Antibody Fv variants against a DUF3135 domain-containing protein

A tryptophan on a helical surface, with valines and charged side chains nearby, marked the antibody site on this DUF3135 domain-containing protein from Pseudomonadota. All structures and binding effects were model predictions, and experiments might show otherwise.

Target: MAIHNLERLRQTLQELPRRQIALDAFCQTWRQQETLLNQLPPRYRQVMEDLLRRLETGSQFSEESCSYSQHELLDNLAVWLDKAHDAMQGHVG

Starting Fv: VH: EVQLVQSGAEVKKPGESLKISCKGSGYTSTSFTIGWVRQMPGKGLEWMGLILSAGIGTEYSPSFQGQVTISADKSITTAYLQWSSLKASDTAMYYCAKPAGGGFIVLSSWGQGTLVTVSS VL: DIVMTQTPLSSPVTLGQPASISCRSSQSLVKSTGINRLSWLQQRPGQPPRLLIYEASNRFSGVPDRFSGSGAGTDFTLKISRVEAEDVGVYYCMQSYLVRLTFGGGTKVEIK

Computed backbone of the complex, before any changes:
Amino acid sequence: MAIHNLERLRQTLQELPRRQIALDAFCQTWRQQETLLNQLPPRYRQVMEDLLRRLETGSQFSEESCSYSQHELLDNLAVWLDKAHDAMQGHVG
Amino acid sequence: EVQLVQSGAEVKKPGESLKISCKGSGYTSTSFTIGWVRQMPGKGLEWMGLILSAGIGTEYSPSFQGQVTISADKSITTAYLQWSSLKASDTAMYYCAKPAGGGFIVLSSWGQGTLVTVSS
Amino acid sequence: DIVMTQTPLSSPVTLGQPASISCRSSQSLVKSTGINRLSWLQQRPGQPPRLLIYEASNRFSGVPDRFSGSGAGTDFTLKISRVEAEDVGVYYCMQSYLVRLTFGGGTKVEIK
């Protein structure tokens, strides 16, 4: 169940830079992962939300914001996602 | 494009403390990721760990847990690798690397390395 | 931890001839998306490592097309179709299936 959610989140990291998903839909998809987030230590949600808010703040700066801020924030979300995946594997038991 | 610049070479004695740095240029966010790699003289690469500066913890390789401290200063986009008490066996080249790119951990950019020499 | 085993340890090659480097992981590196979390790095003498291949078979920007990666699951290969003098160095495979990365022991490519 949670692994399927991680797959979708990982897919969105490829879709957003390609404009295959709108930013508000991207952020909604991540925020809706309550099953995943409830299985993780609370600071995972706090960090995810901080990164998403930074993405949303940068959206008013169009393509230039996408070049600088978006890449960095997506890279952090990629690491967040892999750490979340590892944490769920290490806590299954 | 992220470029990573490391602090200069160090010559130290056993028991001394040390903090070496890795500064990223091209980051525009206060949240960034940096990994550290050790290479002992004539040996292969060893993953030490990484930091996600947004604060869900530092991931350490088991061999380095409790042996070093990885930290960051978000305001200057700088990561650090730190020893409280160096040993001669800490003599090595230390690299920082950008651990994420294109949605994956791929080590796409590397610092130039910091040679640490610890001798009596 | 995921153990990465490289063979051979040393690969002396005549200029212009192919080289082939093998990497085996102690567990599958395939994520549920079908992506293999395997990279190849090159370290020339006196230089930091650089990324050659990611996701088992994708050449990184600026890497010549004589380098190719293949394989899946637990078995991966890096091939250099025609070795040039600048290809001398040590090649490492690396898994990123876990955030706690591990490297192969390295394969030294040298001109004989």
């Amino acid at each position: 169940m949670a692994i399927h959610n991680l797959e979708r989140l990982r897919q969105t990291l490829q879709e957003l830079p390609r404009r295959q998903i709108a930013l508000d839909a991207f952020c909604q998809t991540w925020r809706q992962q309550e099953t995943l987030l409830n299985q993780l230590p609370p600071r995972y949600r706090q960090v995810m939300e901080d990164l998403l808010r930074r993405l949303e703040t940068g959206s008013q700066f169009s393509e230039e914001s996408c070049s600088y801020s978006q890449h960095e924030l997506l890279d952090n979300l990629a690491v967040w996602l892999d750490k979340a995946h590892d944490a769920m594997q290490g806590h299954v038991g | 494009e992220v470029q990573l610049v490391q602090s200069g070479a160090e010559v130290k004695k056993p028991g001394e403390s040390l903090k070496i740095s890795c500064k990223g240029s091209g980051y525009t966010s206060t949240s960034f990721t940096i990994g550290w790699v050790r290479q002992m003289p004539g040996k292969g690469l060893e993953w030490m760990g990484l930091i996600l500066s947004a604060g869900i913890g530092t991931e350490y390789s088991p061999s380095f847990q409790g042996q070093v401290t990885i930290s960051a200063d978000k305001s200057i986009t700088t990561a650090y690798l730190q020893w409280s008490s160096l040993k001669a066996s800490d003599t090595a080249m230390y690299y920082c690397a950008k651990p994420a790119g294109g949605g994956f951990i791929v080590l796409s950019s590397w610092g130039q390395g910091t040679l640490v020499t610890v001798s009596s | 931890d995921i153990v990465m085993t490289q063979t051979p340890l040393s690969s002396p090659v005549t200029l212009g001839q192919p080289a082939s480097i093998s990497c085996r992981s102690s567990q599958s590196l395939v994520k549920s998306t079908g992506i293999n979390r395997l990279s190849w790095l090159q370290q020339r003498p006196g230089q930091p490592p650089r990324l050659l291949i990611y996701e088992a078979s994708n050449r990184f920007s600026g890497v010549p097309d004589r380098f190719s990666g293949s394989g899946a699951g637990t078995d991966f290969t890096l091939k250099i179709s025609r070795v040039e003098a600048e290809d001398v160095g040590v090649y490492y495979c690396m898994q990123s299936y876990l955030v706690r990365l591990t490297f192969g022991g390295g394969t030294k490519v040298e001109i004989k």

Numbering ran sequentially along each chain. HC and LC denote the binder's heavy and light chains, and unprefixed contact partners belong to the target. Each mutant was made from, and compared with, the best design so far, the incumbent.

(1) Mutating HC alanine 54 to valine and HC glycine 57 to tyrosine greatly weakened predicted affinity. The original CDR-H2 residues had grazed Val47 and Lys83, respectively. Larger side chains may have crowded the loop, but the mutant had no reliable pose to confirm this.

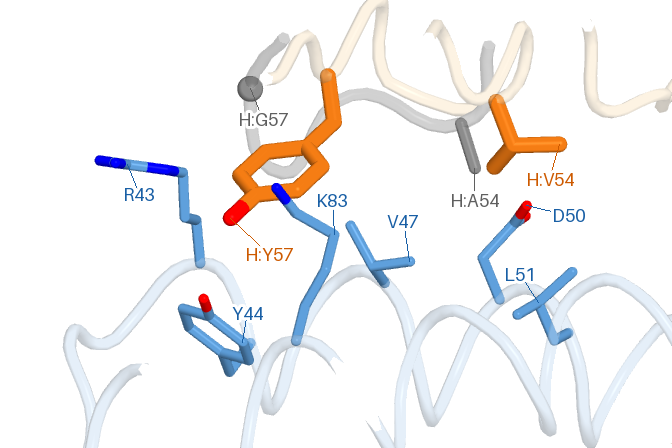
HC alanine 54 to valine and glycine 57 to tyrosine, overlaid on the incumbent's pose near Val47 and Lys83, with old side chains gray, new ones orange and target residues blue. In every panel, a dashed line is a polar contact in that particular model; the discussion ignores those that don't recur across predictions.

(2) The predicted effect of HC phenylalanine 32 to tyrosine, HC glycine 103 to leucine and LC threonine 33 to asparagine on binding was negative. Previously, the HC Phe32 backbone had hydrogen-bonded to Asn76, HC Gly103 had brushed Gln14, Asp75 and Ala78, and LC Thr33 had rested against Glu7. Uncertain placement left the loss unexplained.

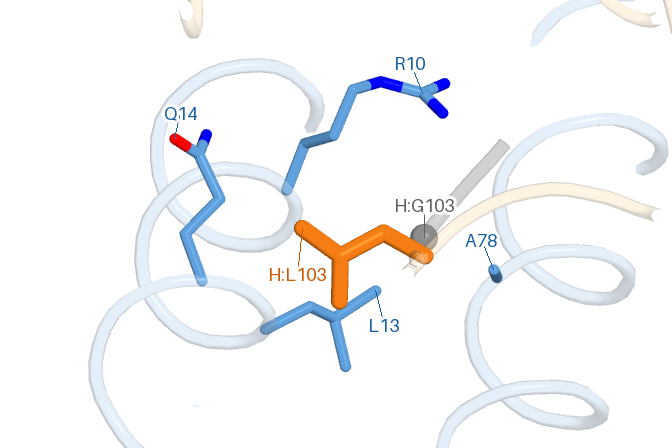
HC glycine 103 to leucine, with Arg10, Leu13, Gln14 and Ala78.

(3) For this binder, HC threonine 33 to phenylalanine, HC glycine 57 to tyrosine and HC phenylalanine 104 to histidine severely hindered modelled binding. HC Thr33 in CDR-H1 had lain against Val79, while the other two made only marginal contact. No dependable pose emerged, although the recurrence of HC Tyr57 cast suspicion on bulk there.

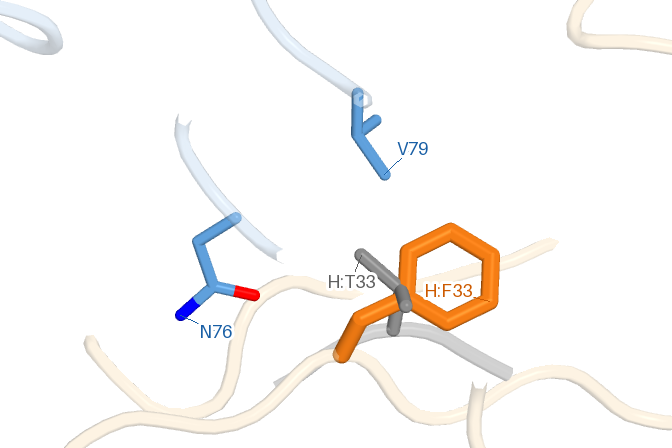
HC threonine 33 to phenylalanine, with Asn76 and Val79.

(4) Following HC glycine 101 to asparagine, LC lysine 31 to serine and LC threonine 33 to histidine, the complex showed impaired predicted binding. LC Lys31 in CDR-L1 had packed against His85 and hydrogen-bonded to it. Serine was perhaps too short to do both, but the new contacts could not be assigned.

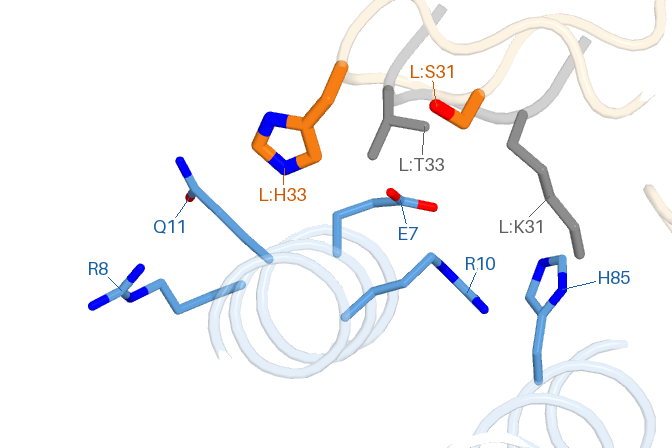
LC lysine 31 to serine and threonine 33 to histidine, with Glu7, Arg10 and His85.

(5) The mutant combining HC isoleucine 56 to glutamate, LC lysine 31 to tyrosine and LC valine 99 to tyrosine was predicted to bind far less tightly than the incumbent. HC Ile56 in CDR-H2 had nestled among Arg43, Tyr44, Val47, Trp80 and Lys83, and LC Val99 in CDR-L3 against Asp82, Lys83 and Asp86. Burying a carboxylate at the first site or a large ring at the second could have been costly, though the pose was unresolved.

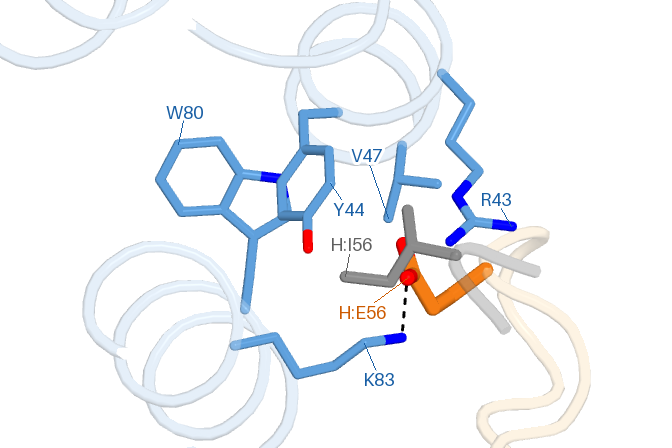
HC isoleucine 56 to glutamate, with Tyr44, Val47 and Trp80.

(6) Mutating HC serine 31 to arginine, HC glutamate 59 to tyrosine and LC valine 99 to asparagine sharply weakened predicted affinity. The mutations removed the CDR-H2 charge that had paired with Lys83 and made a CDR-L3 packing residue polar. HC Ser31 had bonded to Asn76 through its backbone. Without a trustworthy pose, the cause stayed open.

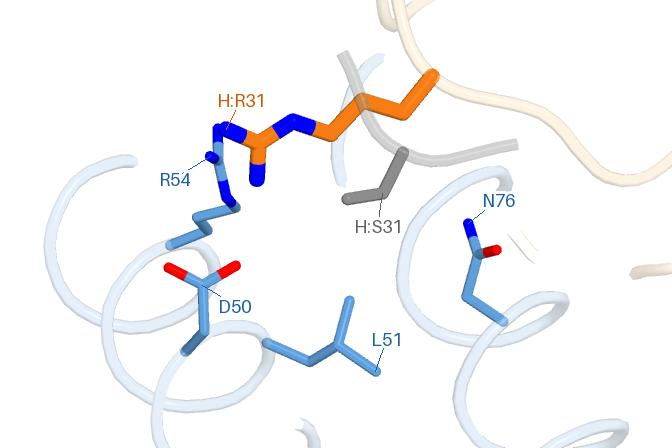
HC serine 31 to arginine, overlaid on the incumbent's pose near Asp50, Arg54 and Asn76.

(7) The computed effect of HC serine 31 to glycine, HC glycine 102 to lysine and HC phenylalanine 104 to glycine on binding was strongly positive, and this mutant replaced the starting Fv as incumbent. HC Gly31 lost the Asn76 bond, while in CDR-H3, HC Lys102 merely skimmed Asp75, and HC Gly104 Ala78 and Asp82. HC Leu52 gained packing with Val47, but contacts of HC Thr30 with Arg54, HC Ile56 with Trp80 and HC Lys98 with Asp75 disappeared. These shifts did not explain so large a gain.

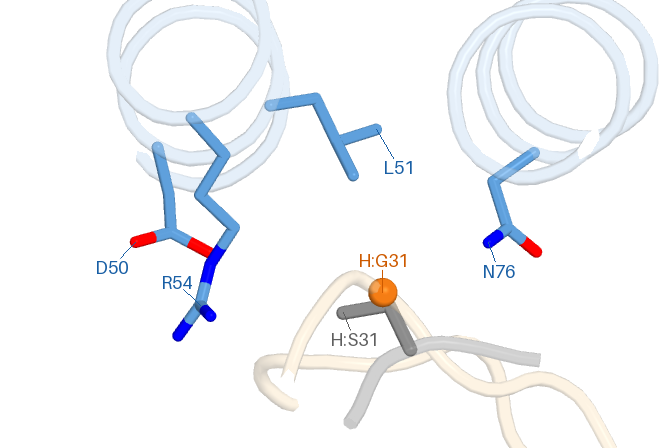
HC serine 31 to glycine, with Asp50, Arg54 and Asn76.

(8) For this binder, LC lysine 31 to tyrosine and LC threonine 33 to asparagine helped predicted binding, and both were carried forward. The incumbent's lysine had only hydrogen-bonded to His85, whereas tyrosine also packed against it, as suits a ring bearing a hydroxyl. LC Asn33 lightly touched Glu7 and Arg10, where threonine had reached only Arg10. Each mutation had appeared in a poorer mutant, suggesting that context mattered.

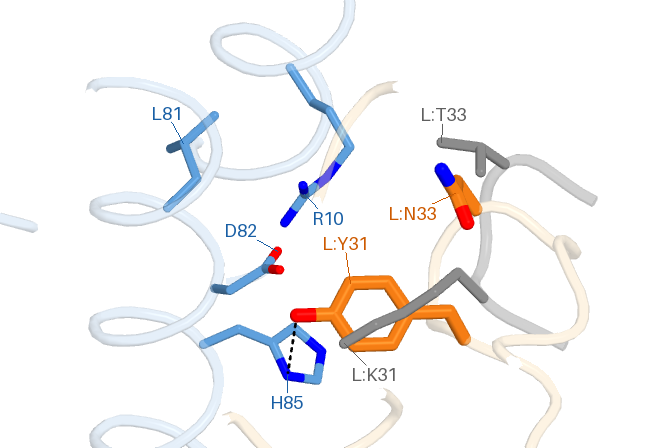
LC lysine 31 to tyrosine and threonine 33 to asparagine, with Arg10 and His85.

(9) Following HC glycine 55 to glutamate, HC isoleucine 56 to phenylalanine and HC alanine 100 to glycine, the complex showed improved modelled binding, making this the incumbent. HC Ile56 had by then packed only against Val47, whereas phenylalanine also covered Arg43, Tyr44 and Lys83, plausibly filling the patch better. HC Glu55 made glancing contact with Arg43 and Gln46, and HC Gly100 with Asp75 and Val79. Elsewhere, the HC Gly26 backbone bonded to Tyr68, and LC Ser32 and LC Asn33 settled against Glu7.

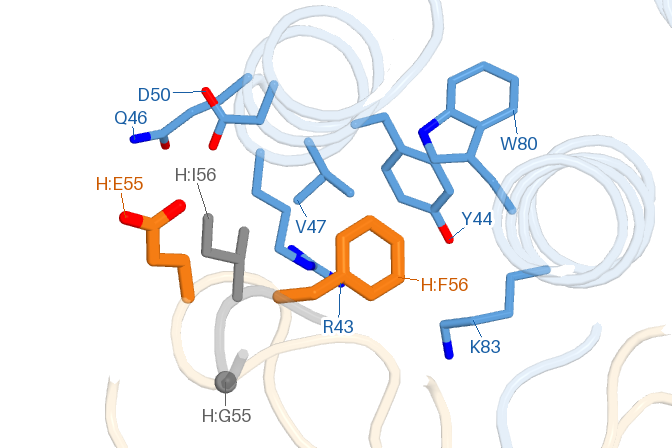
HC glycine 55 to glutamate and isoleucine 56 to phenylalanine, with Arg43, Tyr44 and Val47.

(10) The mutant with HC serine 53 to isoleucine and LC tyrosine 31 to lysine was expected to bind less tightly than the incumbent. In CDR-H2, serine had scarcely reached Val47, whereas isoleucine pressed against Leu51 and Asn76. LC Lys31 kept both His85 interactions. Despite gains elsewhere, HC Thr33 lost Val79, HC Lys98 lost Glu72 and LC Ser32 lost His85, possibly because added bulk shifted the Fv.

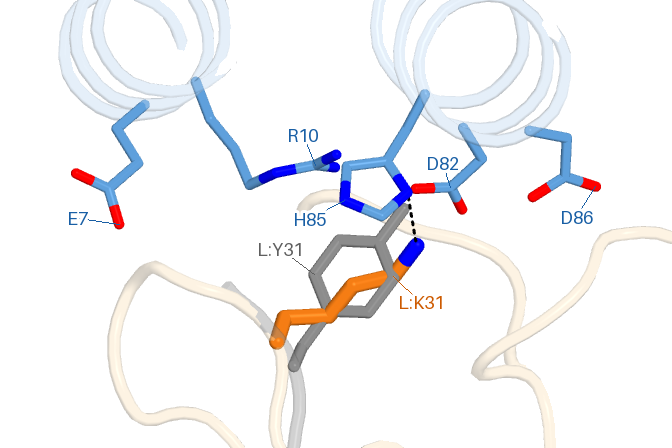
LC tyrosine 31 to lysine, with Glu7, Arg10 and His85.

(11) Mutating HC serine 53 to lysine and LC valine 99 to isoleucine weakened predicted affinity. HC Lys53 formed a salt bridge with Asp50 but approached Arg54, whose like charge may have offset the benefit. LC Ile99 kept valine's contacts with Lys83 and Asp86 but not Asp82, and LC Ser32 again lost its His85 bond.

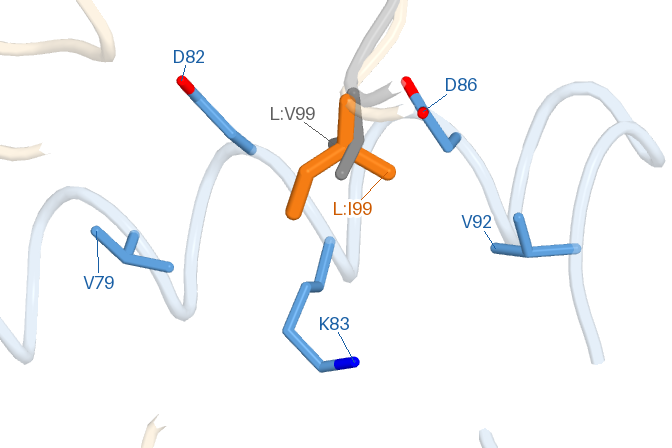
LC valine 99 to isoleucine, with Asp82, Lys83 and Asp86.

(12) The predicted effect of HC leucine 52 to histidine, HC glycine 100 to isoleucine and HC glycine 103 to glutamine on binding was strongly negative. HC Leu52 had spanned Val47, Asn76, Val79 and Trp80. Histidine bonded to the Asn76 backbone but packed only against Val79, probably a poor trade on this largely nonpolar surface. HC Ile100 leaned on Asp75, while HC Gln103 lost glycine's backbone bond to Arg10, and HC Thr33 left Val79.

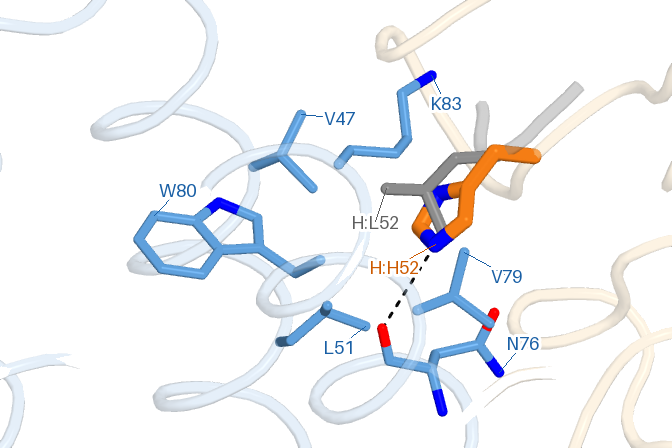
HC leucine 52 to histidine, with Val47, Asn76, Val79 and Trp80.

(13) For this binder, HC glutamate 55 to glycine, HC phenylalanine 56 to leucine and HC glycine 101 to arginine were together predicted to be binding-neutral, and the incumbent stayed. Leucine covered the same patch as phenylalanine, plus Trp80. HC Arg101 turned a faint Asp75 contact into a salt bridge and also engaged His71 and Leu74. Lost backbone bonds from HC Gly26 to Tyr68 and HC Gly103 to Arg10 may have cancelled these gains.

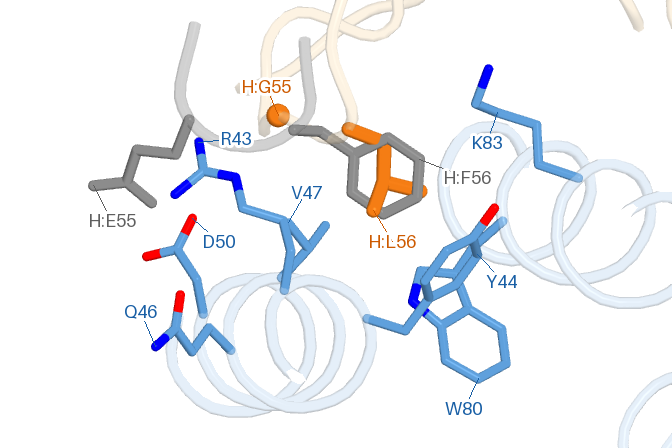
HC glutamate 55 to glycine and phenylalanine 56 to leucine, with Arg43, Val47 and Trp80.

(14) Following HC glutamate 59 to leucine, HC glycine 101 to phenylalanine and LC tyrosine 97 to arginine, the complex showed severely impaired computed binding. HC Glu59 had paired with Lys83, whereas HC Gly101 had only brushed Asp75, and LC Tyr97 Asp86 and Gln89. The mutant could not be placed reliably but, like mutant 6, suggested that the salt bridge mattered.

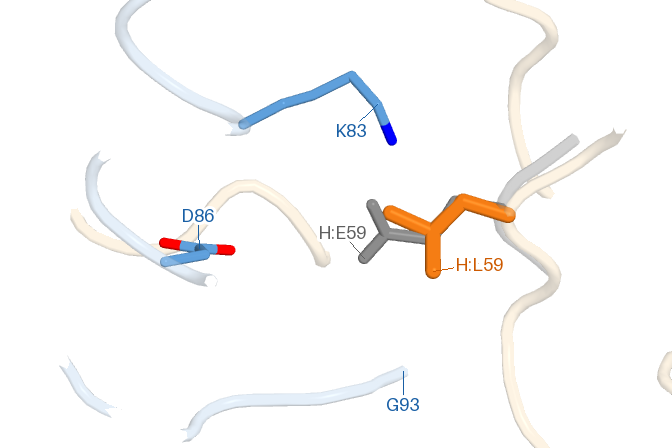
HC glutamate 59 to leucine, overlaid on the incumbent's pose near Lys83 and Asp86.

(15) The mutant with HC lysine 98 to arginine and HC glycine 103 to leucine was predicted to bind about as tightly as the incumbent, which was retained. Arginine preserved the CDR-H3 salt bridges to Glu72 and Asp75. Leucine kept the backbone bond to Arg10 and added packing against Arg10 and Gln14, while LC Asn33 stopped packing against Glu7.

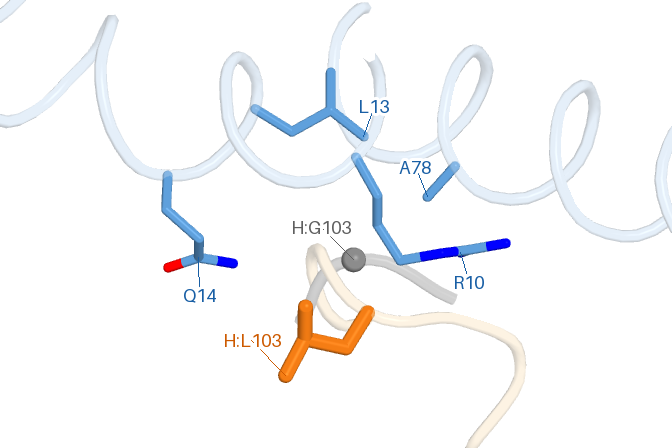
HC glycine 103 to leucine, with Arg10 and Gln14.

(16) Mutating HC tyrosine 27 to phenylalanine and LC tyrosine 31 to leucine greatly weakened predicted affinity. Either CDR-H1 ring rested on Glu72. LC Leu31 packed against Arg10 and His85 but could not supply tyrosine's hydrogen bond, a plausible source of the loss. Although new contacts formed elsewhere, polar links from HC Lys98 to Asp75, HC Gly103 to Arg10 and LC Ser32 to Glu7 also vanished.

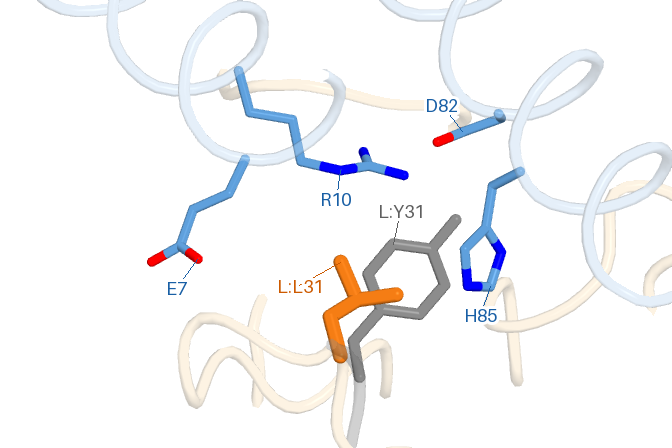
LC tyrosine 31 to leucine, with Glu7, Arg10 and His85.

Mutant 9 was the best design overall, with far better predicted binding than the start. It carried HC Gly31, Glu55, Phe56, Gly100, Lys102 and Gly104, together with LC Tyr31 and Asn33.

Final Fv: VH: EVQLVQSGAEVKKPGESLKISCKGSGYTSTGFTIGWVRQMPGKGLEWMGLILSAEFGTEYSPSFQGQVTISADKSITTAYLQWSSLKASDTAMYYCAKPGGKGGIVLSSWGQGTLVTVSS VL: DIVMTQTPLSSPVTLGQPASISCRSSQSLVYSNGINRLSWLQQRPGQPPRLLIYEASNRFSGVPDRFSGSGAGTDFTLKISRVEAEDVGVYYCMQSYLVRLTFGGGTKVEIK

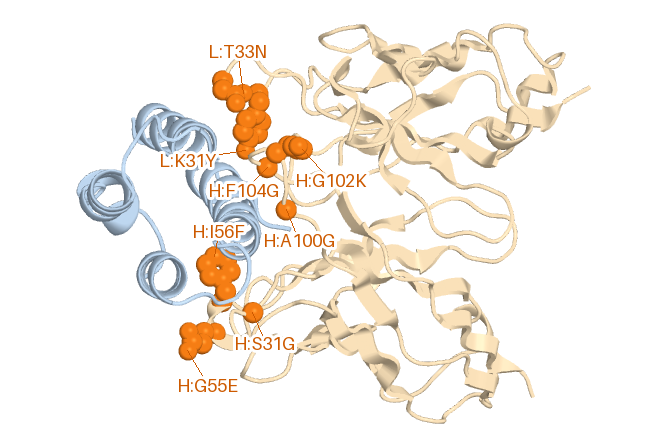
The final complex, with the target pale blue, the binder pale orange and side chains differing from the start as orange spheres.

Because mutations always came in groups, preferences at single positions remained inferences. The predictions favored a hydrophobic CDR-H2 center, with leucine at HC 52 over Val47, Val79 and Trp80, and phenylalanine or leucine at HC 56 against Tyr44 and Val47. Around it they favored complementary charges: glutamate at HC 59 for Lys83, and lysine or arginine at HC 98 for Glu72 and Asp75. LC Arg37, never varied, paired with Asp82. LC 31 was best served by a side chain able both to pack against and hydrogen-bond to His85, such as tyrosine, and LC 99 by compact valine. Small polar residues at LC 32 and 33 met Glu7, and glycines at HC 31, 100 and 104 accompanied the gains. The predictions disfavored combinations that put bulk at HC 53 or 57, placed polar groups at HC 52 or 56, removed the HC 59 carboxylate or replaced LC Val99.